# Side-chain swaps in a nanobody against a Methanofollis acetyltransferase

The target is a GCN5-related N-acetyltransferase from Methanofollis, possibly one domain of the full protein: MATVIRPYRDDDFETVMAIERGEDGSDYQSAVFVRQAGVLFPQTFFVLEHEGTAAGFTVGGGVQGDGGRAWVLRLKVRADLRGRGFGRLLLSCLLDALHDRGVAEVLLSVSPQNLPAVRLYESSGFGVAVKEEGYFGEGEDRLLMRLPPG

The starting binder is a 123-residue nanobody: QVQLQESGGGLVQAGGSLRLSCAASERDYRIYNVGWFRQAPGREREFLAQINIRRGYTYYAESVKDRTTISRDNAKNTVYLEMNNLNADDTGIYFCAALFKPRSNKKVYRMYWGQGTQVTVSS

Folding the sequences together gives this model.
């Protein structure tokens, strides 16, 4: 079983866009995000390949003007491949890359209802810093989670 | 070059426990994650647990989390899997795998697999 995590490449666009979009997302908004992430975050945008095909991806982004802080912007695994630990592998790779770039503190937002993701982040050392009602609009509450400096 | 060796398999009575070891053949600070997987006859390989080597955080498959513990001994380059209350469905080959960054400095992480160890649960 060959599993590889590597930097995003331009020829990954279609497969990564499909993973970003999922079943109910917008083609346009997904394409915009993936294209821009490839330009803005080339050193913290990783694709997980499993048996020669893209199974997931992650994107991190540094806070401008604050080299010690970054955010996990995306962590997604194909729905049919979830439950195999791929999300944790991607997260570990991203955190390692952020640390190598001088990041000490990592943040993210996650729906309180996404219990598997919350558990993944908590078991990786993230703690809930605050709950924001309507962070992305009505009905879009989020937990803001923080991995403190090691 | 990283090489992984599983040990601790064998015949176990139903209701018993197993403790598996995954030892790296040499120390390598570029190992970032170690996971345990298993494969029952005629089935696909199933994720069980993983541990982050540098930070110690763990993650478990939902189906086994209530009876499974993964742990590490970084001084020995060894990761352990303990599983209690075994039943016949736990029979299979157990593999460890490591997420590792090659010395080639290509910024590519690879998963390296051990050869596996057989666990057989008898009633």
């Amino acid at each position: 079983m060959a599993t590889v995590i590597r930097p995003y490449r331009d020829d990954d666009f279609e497969t990564v866009m499909a993973i970003e979009r999922g079943e109910d997302g917008s083609d346009y908004q997904s394409a915009v995000f993936v294209r821009q992430a490839g330009v803005l975050f080339p050193q913290t945008f990783f694709v997980l390949e499993h048996e020669g095909t893209a199974a997931g991806f992650t994107v991190g982004g540094g806070v401008q003007g604050d080299g010690g802080r970054a955010w996990v912007l995306r962590l997604k695994v194909r729905a049919d491949l979830r439950g195999r630990g791929f999300g944790r592998l991607l997260l570990s790779c991203l955190l390692d890359a952020l640390h190598d770039r001088g990041v000490a503190e990592v943040l993210l937002s996650v729906s309180p209802q996404n219990l598997p993701a919350v558990r993944l982040y908590e078991s990786s050392g993230f703690g809930v810093a605050v709950k924001e009602e309507g962070y992305f609009g009505e009905g879009e509450d989020r937990l803001l989670m923080r991995l403190p400096p090691g | 070059q990283v090489q992984l060796q599983e040990s601790g398999g064998g015949l176990v009575q139903a209701g018993g426990s197993l403790r598996l070891s995954c030892a790296a053949s040499e120390r390598d600070y570029r190992i970032y994650n170690v996971g345990w997987f298993r494969q029952a006859p005629g089935r696909e390989r199933e994720f069980l647990a993983q541990i982050n080597i540098r930070r110690g955080y763990t993650y478990y498959a939902e189906s086994v989390k209530d009876r499974t513990t993964i742990s590490r001994d970084n001084a020995k380059n060894t990761v352990y899997l303990e599983m209690n209350n075994l039943n016949a469905d736990d029979t299979g080959i157990y593999f460890c795998a490591a997420l590792f960054k090659p010395r080639s400095n290509k910024k590519v992480y690879r998963m390296y697999w051990g050869q596996g160890t057989q666990v057989t649960v008898s009633s």

Every structure and outcome here is computed, and none rests on a binding measurement. Residues are numbered sequentially along each chain, without an antibody numbering scheme.

The site includes a target helix carrying Arg88, Leu89, Ser92 and Asp96. On one side lies the target's N-terminal strand, with Thr3, Ile5 and Pro7; on the other is a helix end at Ser123, Ser124 and Gly125. The binder's CDR3 loop pairs with the strand, CDR1 meets the central helix, and CDR2 reaches from Arg88 to the serines. Framework residues touch the target's Met1, Arg84 and Gly85.

Each variant swaps binder residues in the parent, the best design so far, and is compared with it.

## 1. Tyr57 to Val

The Tyr57 to Val variant is predicted to bind worse. In the parent, this CDR2 ring lies against the target's Ser123, Ser124 and Gly125. With valine, no reliable binding arrangement emerges. A short, branched side chain probably cannot cover that surface as tyrosine does, and Tyr57 stays.

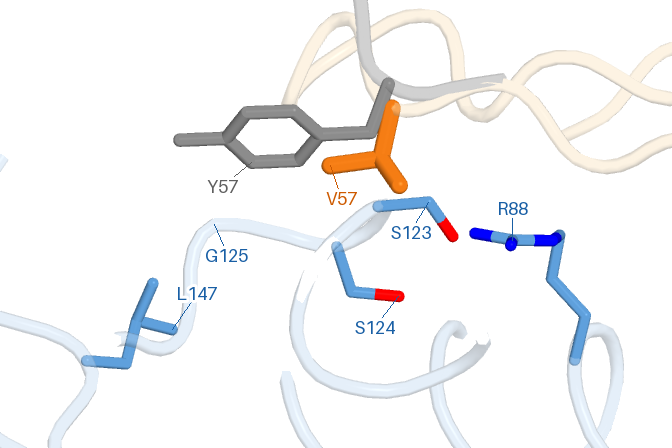
Tyr57 to Val, overlaid on the parent's pose near target Ser123, Ser124 and Gly125, with the old side chain gray, the new one orange and target residues blue. These views use one predicted model apiece and draw its polar contacts as dashes; the description keeps to bonds found in a majority of the models.

## 2. Asn52 to Glu

Swapping Asn52 to Glu greatly improves predicted affinity. The CDR2 asparagine only grazes the target's Ser92, whereas glutamate, longer and negatively charged, forms a salt bridge with the target's Arg88. That pairing is the likely source of the gain. Nearby, binder Arg55 gains a hydrogen bond to the backbone of target Ser124, while binder Thr58 loses its backbone bond to Ser123. This variant becomes the parent.

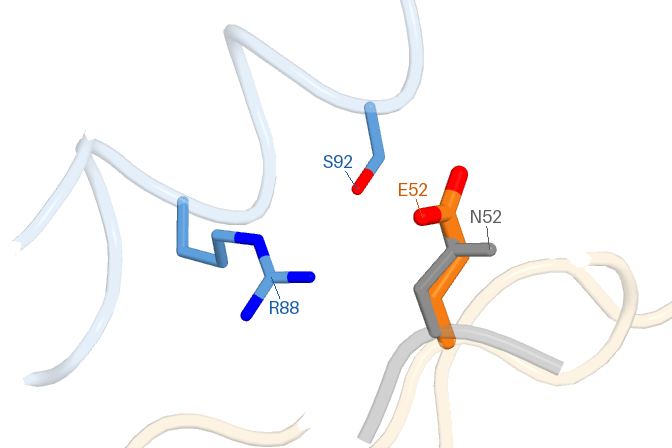
Asn52 to Glu, with target Arg88 and Ser92.

## 3. Glu52 to Val, Arg55 to Lys, Leu99 to Glu and Tyr109 to Leu

Modeling suggests that the binder loses much of its affinity with these swaps. No trustworthy complex results. The swaps remove the salt bridge to target Arg88, put a charge where CDR3's Leu99 met the target's hydrophobic Ile5 and Leu89, and take away Tyr109's hydrogen bond to target Asp96. Any of these could matter, and none is kept.

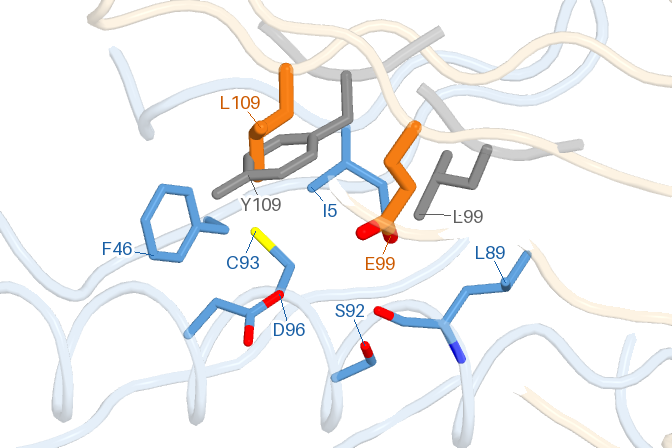
Tyr109 to Leu and Leu99 to Glu, with target Ile5, Leu89, Cys93 and Asp96.

## 4. Arg30 to Ile, Arg55 to Lys, Tyr57 to Phe and Tyr109 to Phe

With these swaps, predicted binding weakens sharply, and the binder's placement becomes uncertain. In the parent, CDR1's Arg30 forms a salt bridge with target Asp96, and Tyr109 donates a hydrogen bond to the same residue. Neither isoleucine nor phenylalanine can supply those interactions, but the two CDR2 swaps prevent a firm attribution. The parent stands.

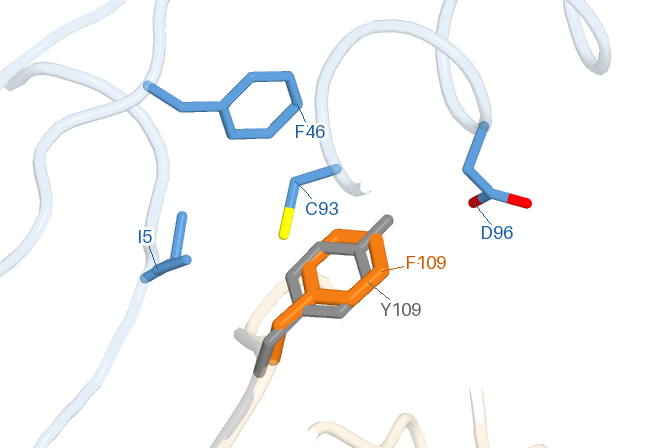
Tyr109 to Phe, with target Ile5, Phe46, Cys93 and Asp96.

## 5. Arg55 to Phe, Tyr57 to Glu, Lys107 to Arg and Arg110 to Lys

In silico, this set looks like a major downgrade, with no dependable pose. The two CDR3 swaps preserve charge beside the target's N-terminal strand. The CDR2 swaps are more drastic, removing Arg55's hydrogen-bonding side chain and Tyr57's ring, both of which meet target Ser124. They are the likelier culprits, though neither is isolated here. All four are dropped.

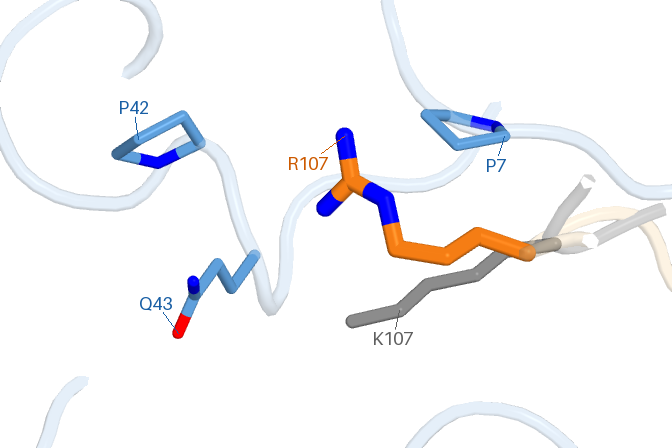
Lys107 to Arg, with target Pro7, Pro42 and Gln43.

## 6. Tyr57 to His

The Tyr57 to His variant's predicted affinity sinks far below the parent's. Histidine still lies against target Ser123, Ser124 and Gly125, and even hydrogen-bonds to the Ser124 backbone. However, position 57 loses its backbone bond to target Arg88, and binder Arg55 trades its Ser124 bond for contact with target Leu147. These modest changes do not fully explain so large a drop. Tyrosine is retained.

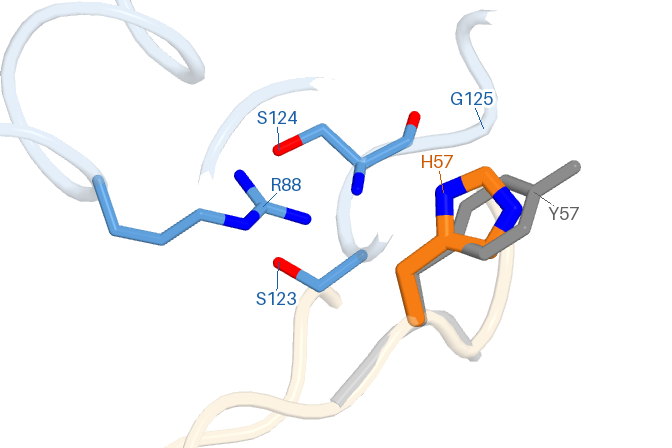
Tyr57 to His, with target Arg88, Ser123, Ser124 and Gly125.

## 7. Tyr109 to Ile

For the Tyr109 to Ile variant, the modeled interface is much worse, and no credible docking remains. The parent's tyrosine does three jobs: its backbone pairs with target Ile5, its ring rests on Ile5 and Cys93, and it hydrogen-bonds to Asp96. Isoleucine could in principle keep the backbone pairing, so the loss probably reflects the missing ring, hydroxyl or both. Tyr109 stays.

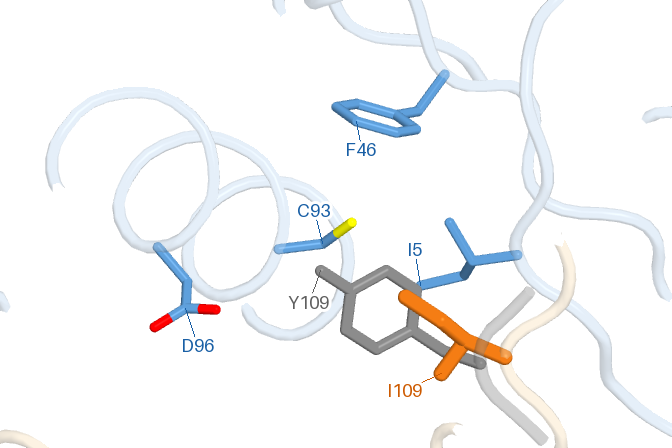
Tyr109 to Ile, with target Ile5, Phe46, Cys93 and Asp96.

## 8. Tyr29 to Asp, Ile53 to Trp, Lys107 to Arg and Val108 to Ile

Together, these swaps improve predicted affinity. Positions 29 and 53 make no lasting target contact before or after. In CDR3, Arg107 meets target Pro7 as lysine did, and Ile108 brushes target Val4, Ile5 and Arg6 as valine did. The only new contact is between binder Arg110 and target Val4, so the contacts offer little explanation. All four swaps enter the new parent.

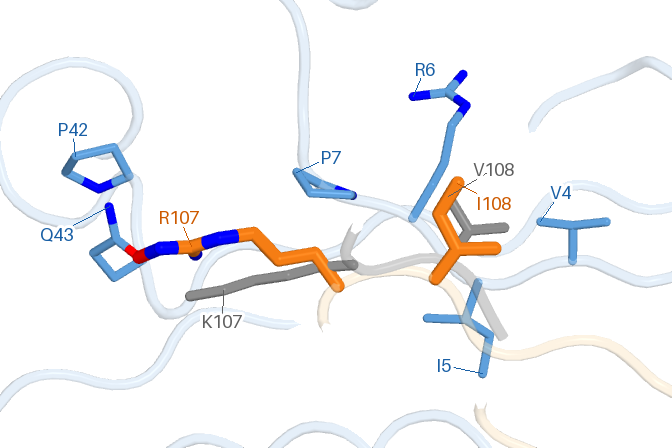
Lys107 to Arg and Val108 to Ile, with target Val4, Ile5, Arg6 and Pro7.

## 9. Glu52 to Met, Tyr57 to Arg, Arg107 to Lys and Ile108 to Thr

Modeling suggests a large loss of affinity here. Met52 gives up the salt bridge to target Arg88, and Arg57 leaves the serine patch to bond with the backbone of target Gly150. Lys107 still meets target Pro7, and Thr108 settles against Val4. The whole binder shifts, breaking the links from its Tyr32 to target Asp96 and from its Glu44 to target Arg84. Losing two CDR2 anchors is a plausible cause. The parent is unchanged.

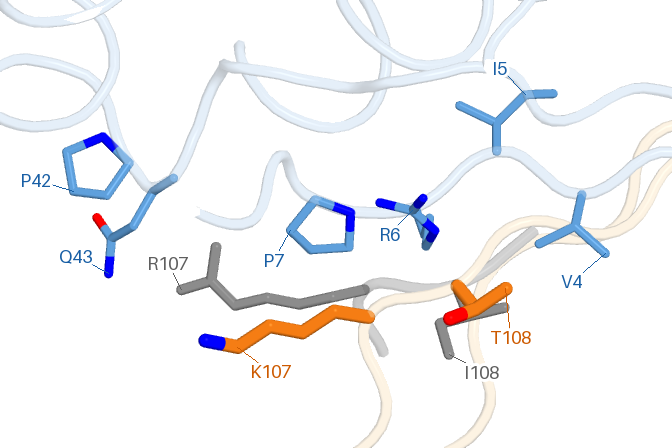
Arg107 to Lys and Ile108 to Thr, with target Val4, Ile5, Arg6 and Pro7.

## 10. Gln50 to Ile and Arg107 to Pro

With this pair, predicted binding improves. At CDR2 position 50, isoleucine gives up glutamine's hydrogen bond to the backbone of target Gly85, but keeps contact with Arg88 and adds Leu89. Pro107 touches target Phe46 as well as Pro7. Binder Tyr59 also trades contact with target Gly85 for Leu120 and Ser123. Both swaps extend nonpolar contact, which may explain the gain, though their shares cannot be separated. Both are carried forward.

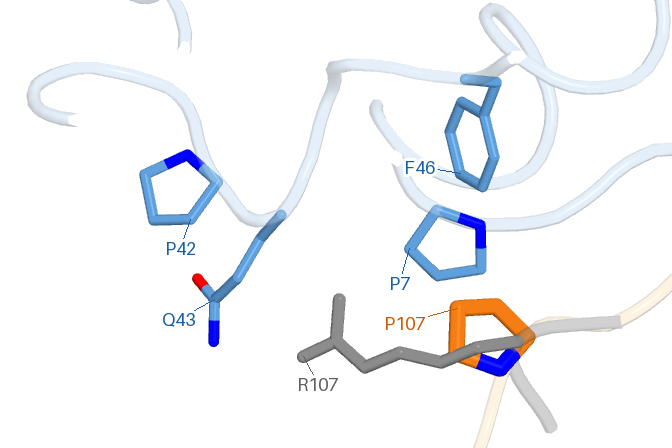
Arg107 to Pro, with target Pro7, Pro42, Gln43 and Phe46.

## 11. Ile50 to Val and Tyr59 to Leu

Checked computationally, this pair looks like a downgrade. Both smaller CDR2 side chains still touch target Arg88, but Val50 no longer reaches Leu89, and Leu59 loses Leu120 and Ser123. Reduced coverage of the two target helices probably accounts for the result. Ile50 and Tyr59 remain.

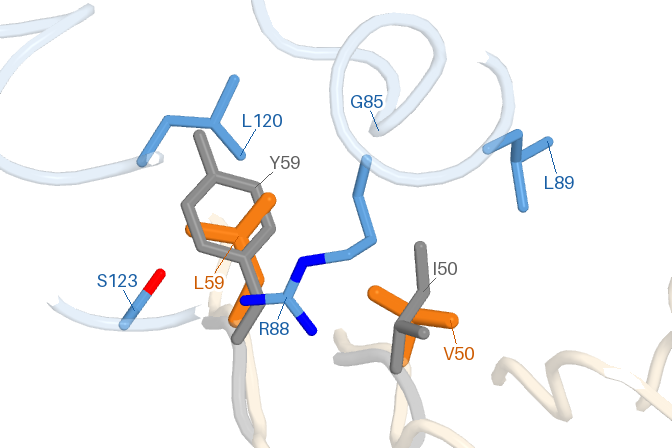
Tyr59 to Leu and Ile50 to Val, with target Arg88, Leu89, Leu120 and Ser123.

## 12. Asn33 to Lys, Thr58 to Ser, Tyr59 to His and Leu99 to Ile

This variant's computed affinity falls well below the parent's, and its pose is unresolved. In the parent, CDR1's Asn33 sits against target Leu89 and hydrogen-bonds to Ser92, a spot that may not accommodate a long, charged lysine. The other swaps shrink Tyr59's ring, reshape Leu99 beside the same target leucine, and trim Thr58, which only skims target Ser123. No single cause is identifiable, and the set is discarded.

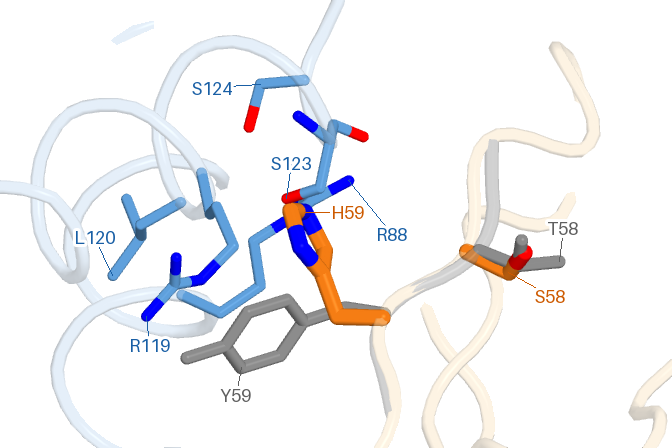
Tyr59 to His and Thr58 to Ser, overlaid on the parent's pose near target Arg88, Leu120 and Ser123.

## 13. Ile50 to Tyr and Leu99 to Val

This variant is expected to bind far worse. Tyr50 touches target Gly85 in addition to Arg88 and Leu89, while Val99 hardly reaches Leu89. Elsewhere, binder Tyr32 switches its hydrogen bond from target Asp96 to the Ser92 backbone, and binder Tyr57 and Tyr59 both lose target Ser123. Adding bulk at one position and removing it at the other may unsettle the fit around Leu89. Neither swap is kept.

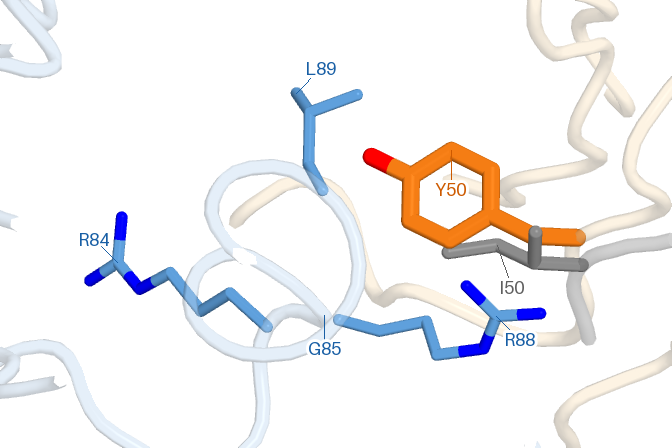
Ile50 to Tyr, with target Arg84, Gly85, Arg88 and Leu89.

## 14. Arg55 to Asn

Swapping Arg55 to Asn weakens predicted affinity. The arginine sits near the target's like-charged Arg88, but also hydrogen-bonds to the Ser124 backbone. The shorter asparagine makes no persistent target contact, although binder Glu62 gains one with target Arg119. Arginine's reach seems to be worth more than its repulsion costs, and it stays.

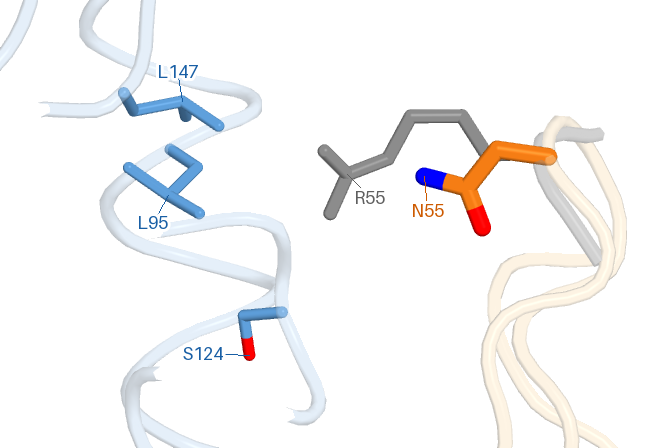
Arg55 to Asn, with target Leu95, Ser124 and Leu147.

## 15. Tyr32 to Trp, Tyr57 to Trp, Tyr59 to Glu and Tyr109 to His

Modeling suggests that these swaps cost the binder a great deal of affinity. Some contacts are gained: Trp57 reaches target Leu95 and Leu147, and Glu59 forms a salt bridge with Arg88. But positions 32 and 109 both lose their hydrogen bonds to target Asp96, His109 keeps only its backbone pairing with Ile5, and Glu59 abandons Leu120 and Ser123. Binder Arg55 also loses its bond to target Ser124. The losses apparently outweigh the gains, and the parent stands.

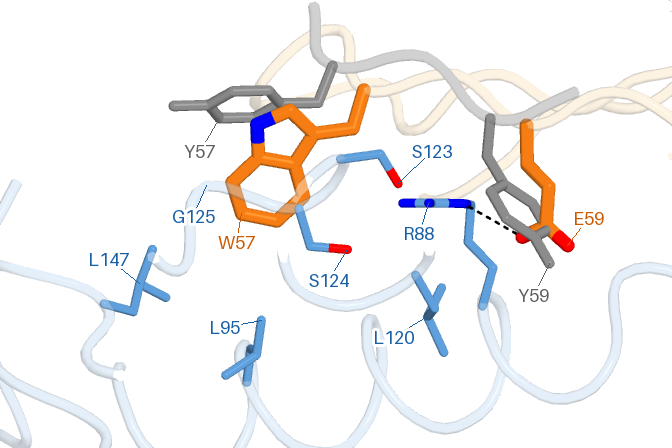
Tyr57 to Trp and Tyr59 to Glu, with target Arg88, Leu95, Ser123, Ser124 and Leu147.

## 16. Tyr59 to Arg and Leu99 to Tyr

With these swaps, modeled binding weakens severely, leaving no convincing complex. Arg59 would bring a positive charge where tyrosine lay against target Arg88, and Tyr99 would put a bulky ring where leucine fitted against target Leu89. Repulsion, crowding or both could be responsible. Neither swap is adopted.

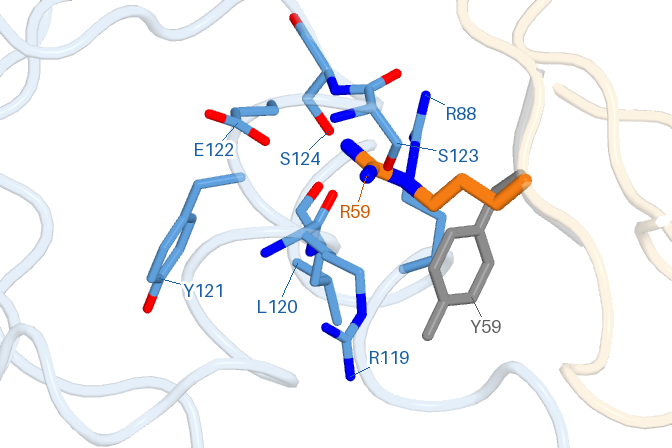
Tyr59 to Arg, overlaid on the parent's pose near target Arg88, Arg119, Leu120 and Ser123.

## The resulting design

The best design overall is variant 10: QVQLQESGGGLVQAGGSLRLSCAASERDDRIYNVGWFRQAPGREREFLAIIEWRRGYTYYAESVKDRTTISRDNAKNTVYLEMNNLNADDTGIYFCAALFKPRSNKPIYRMYWGQGTQVTVSS

It differs from the start by Tyr29 to Asp, Gln50 to Ile, Asn52 to Glu, Ile53 to Trp, Lys107 to Pro and Val108 to Ile. It is predicted to bind far better than the starting nanobody, and its interface is modeled with confidence.

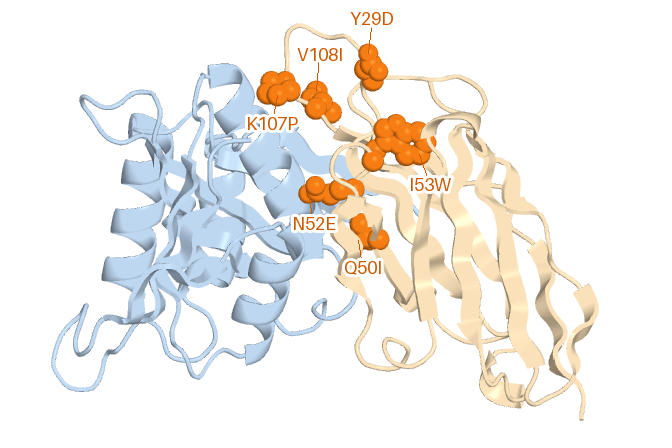
The final complex, with the target pale blue, the binder pale orange and side chains that differ from the start as orange spheres.

## What this target wants from a binder

The predictions favor glutamate at binder position 52, paired with target Arg88; this is the only gain traced to a single swap. Single swaps also support keeping Tyr57 over the target's Ser123 to Gly125, a long hydrogen-bond donor such as Arg55 at the Ser124 backbone, and Tyr109 spanning the target's Ile5, Cys93 and Asp96.

Less directly, combined swaps favor medium-sized hydrophobic residues, Ile50 and Leu99, around target Leu89. They also favor Tyr59 across target Arg88, Leu120 and Ser123, and Pro107 against target Pro7 and Phe46. The best model retains binder Tyr32 and Lys101 at target Asp96, Asn33 at target Ser92, and backbone pairing between CDR3 and the target's N-terminal strand.

The predictions argue against replacing the interface tyrosines, even with other aromatic residues, against adding charge or changing bulk around target Leu89, and against giving up hydrogen bonds to target Asp96. A new contact is a poor bargain when established ones are lost with it.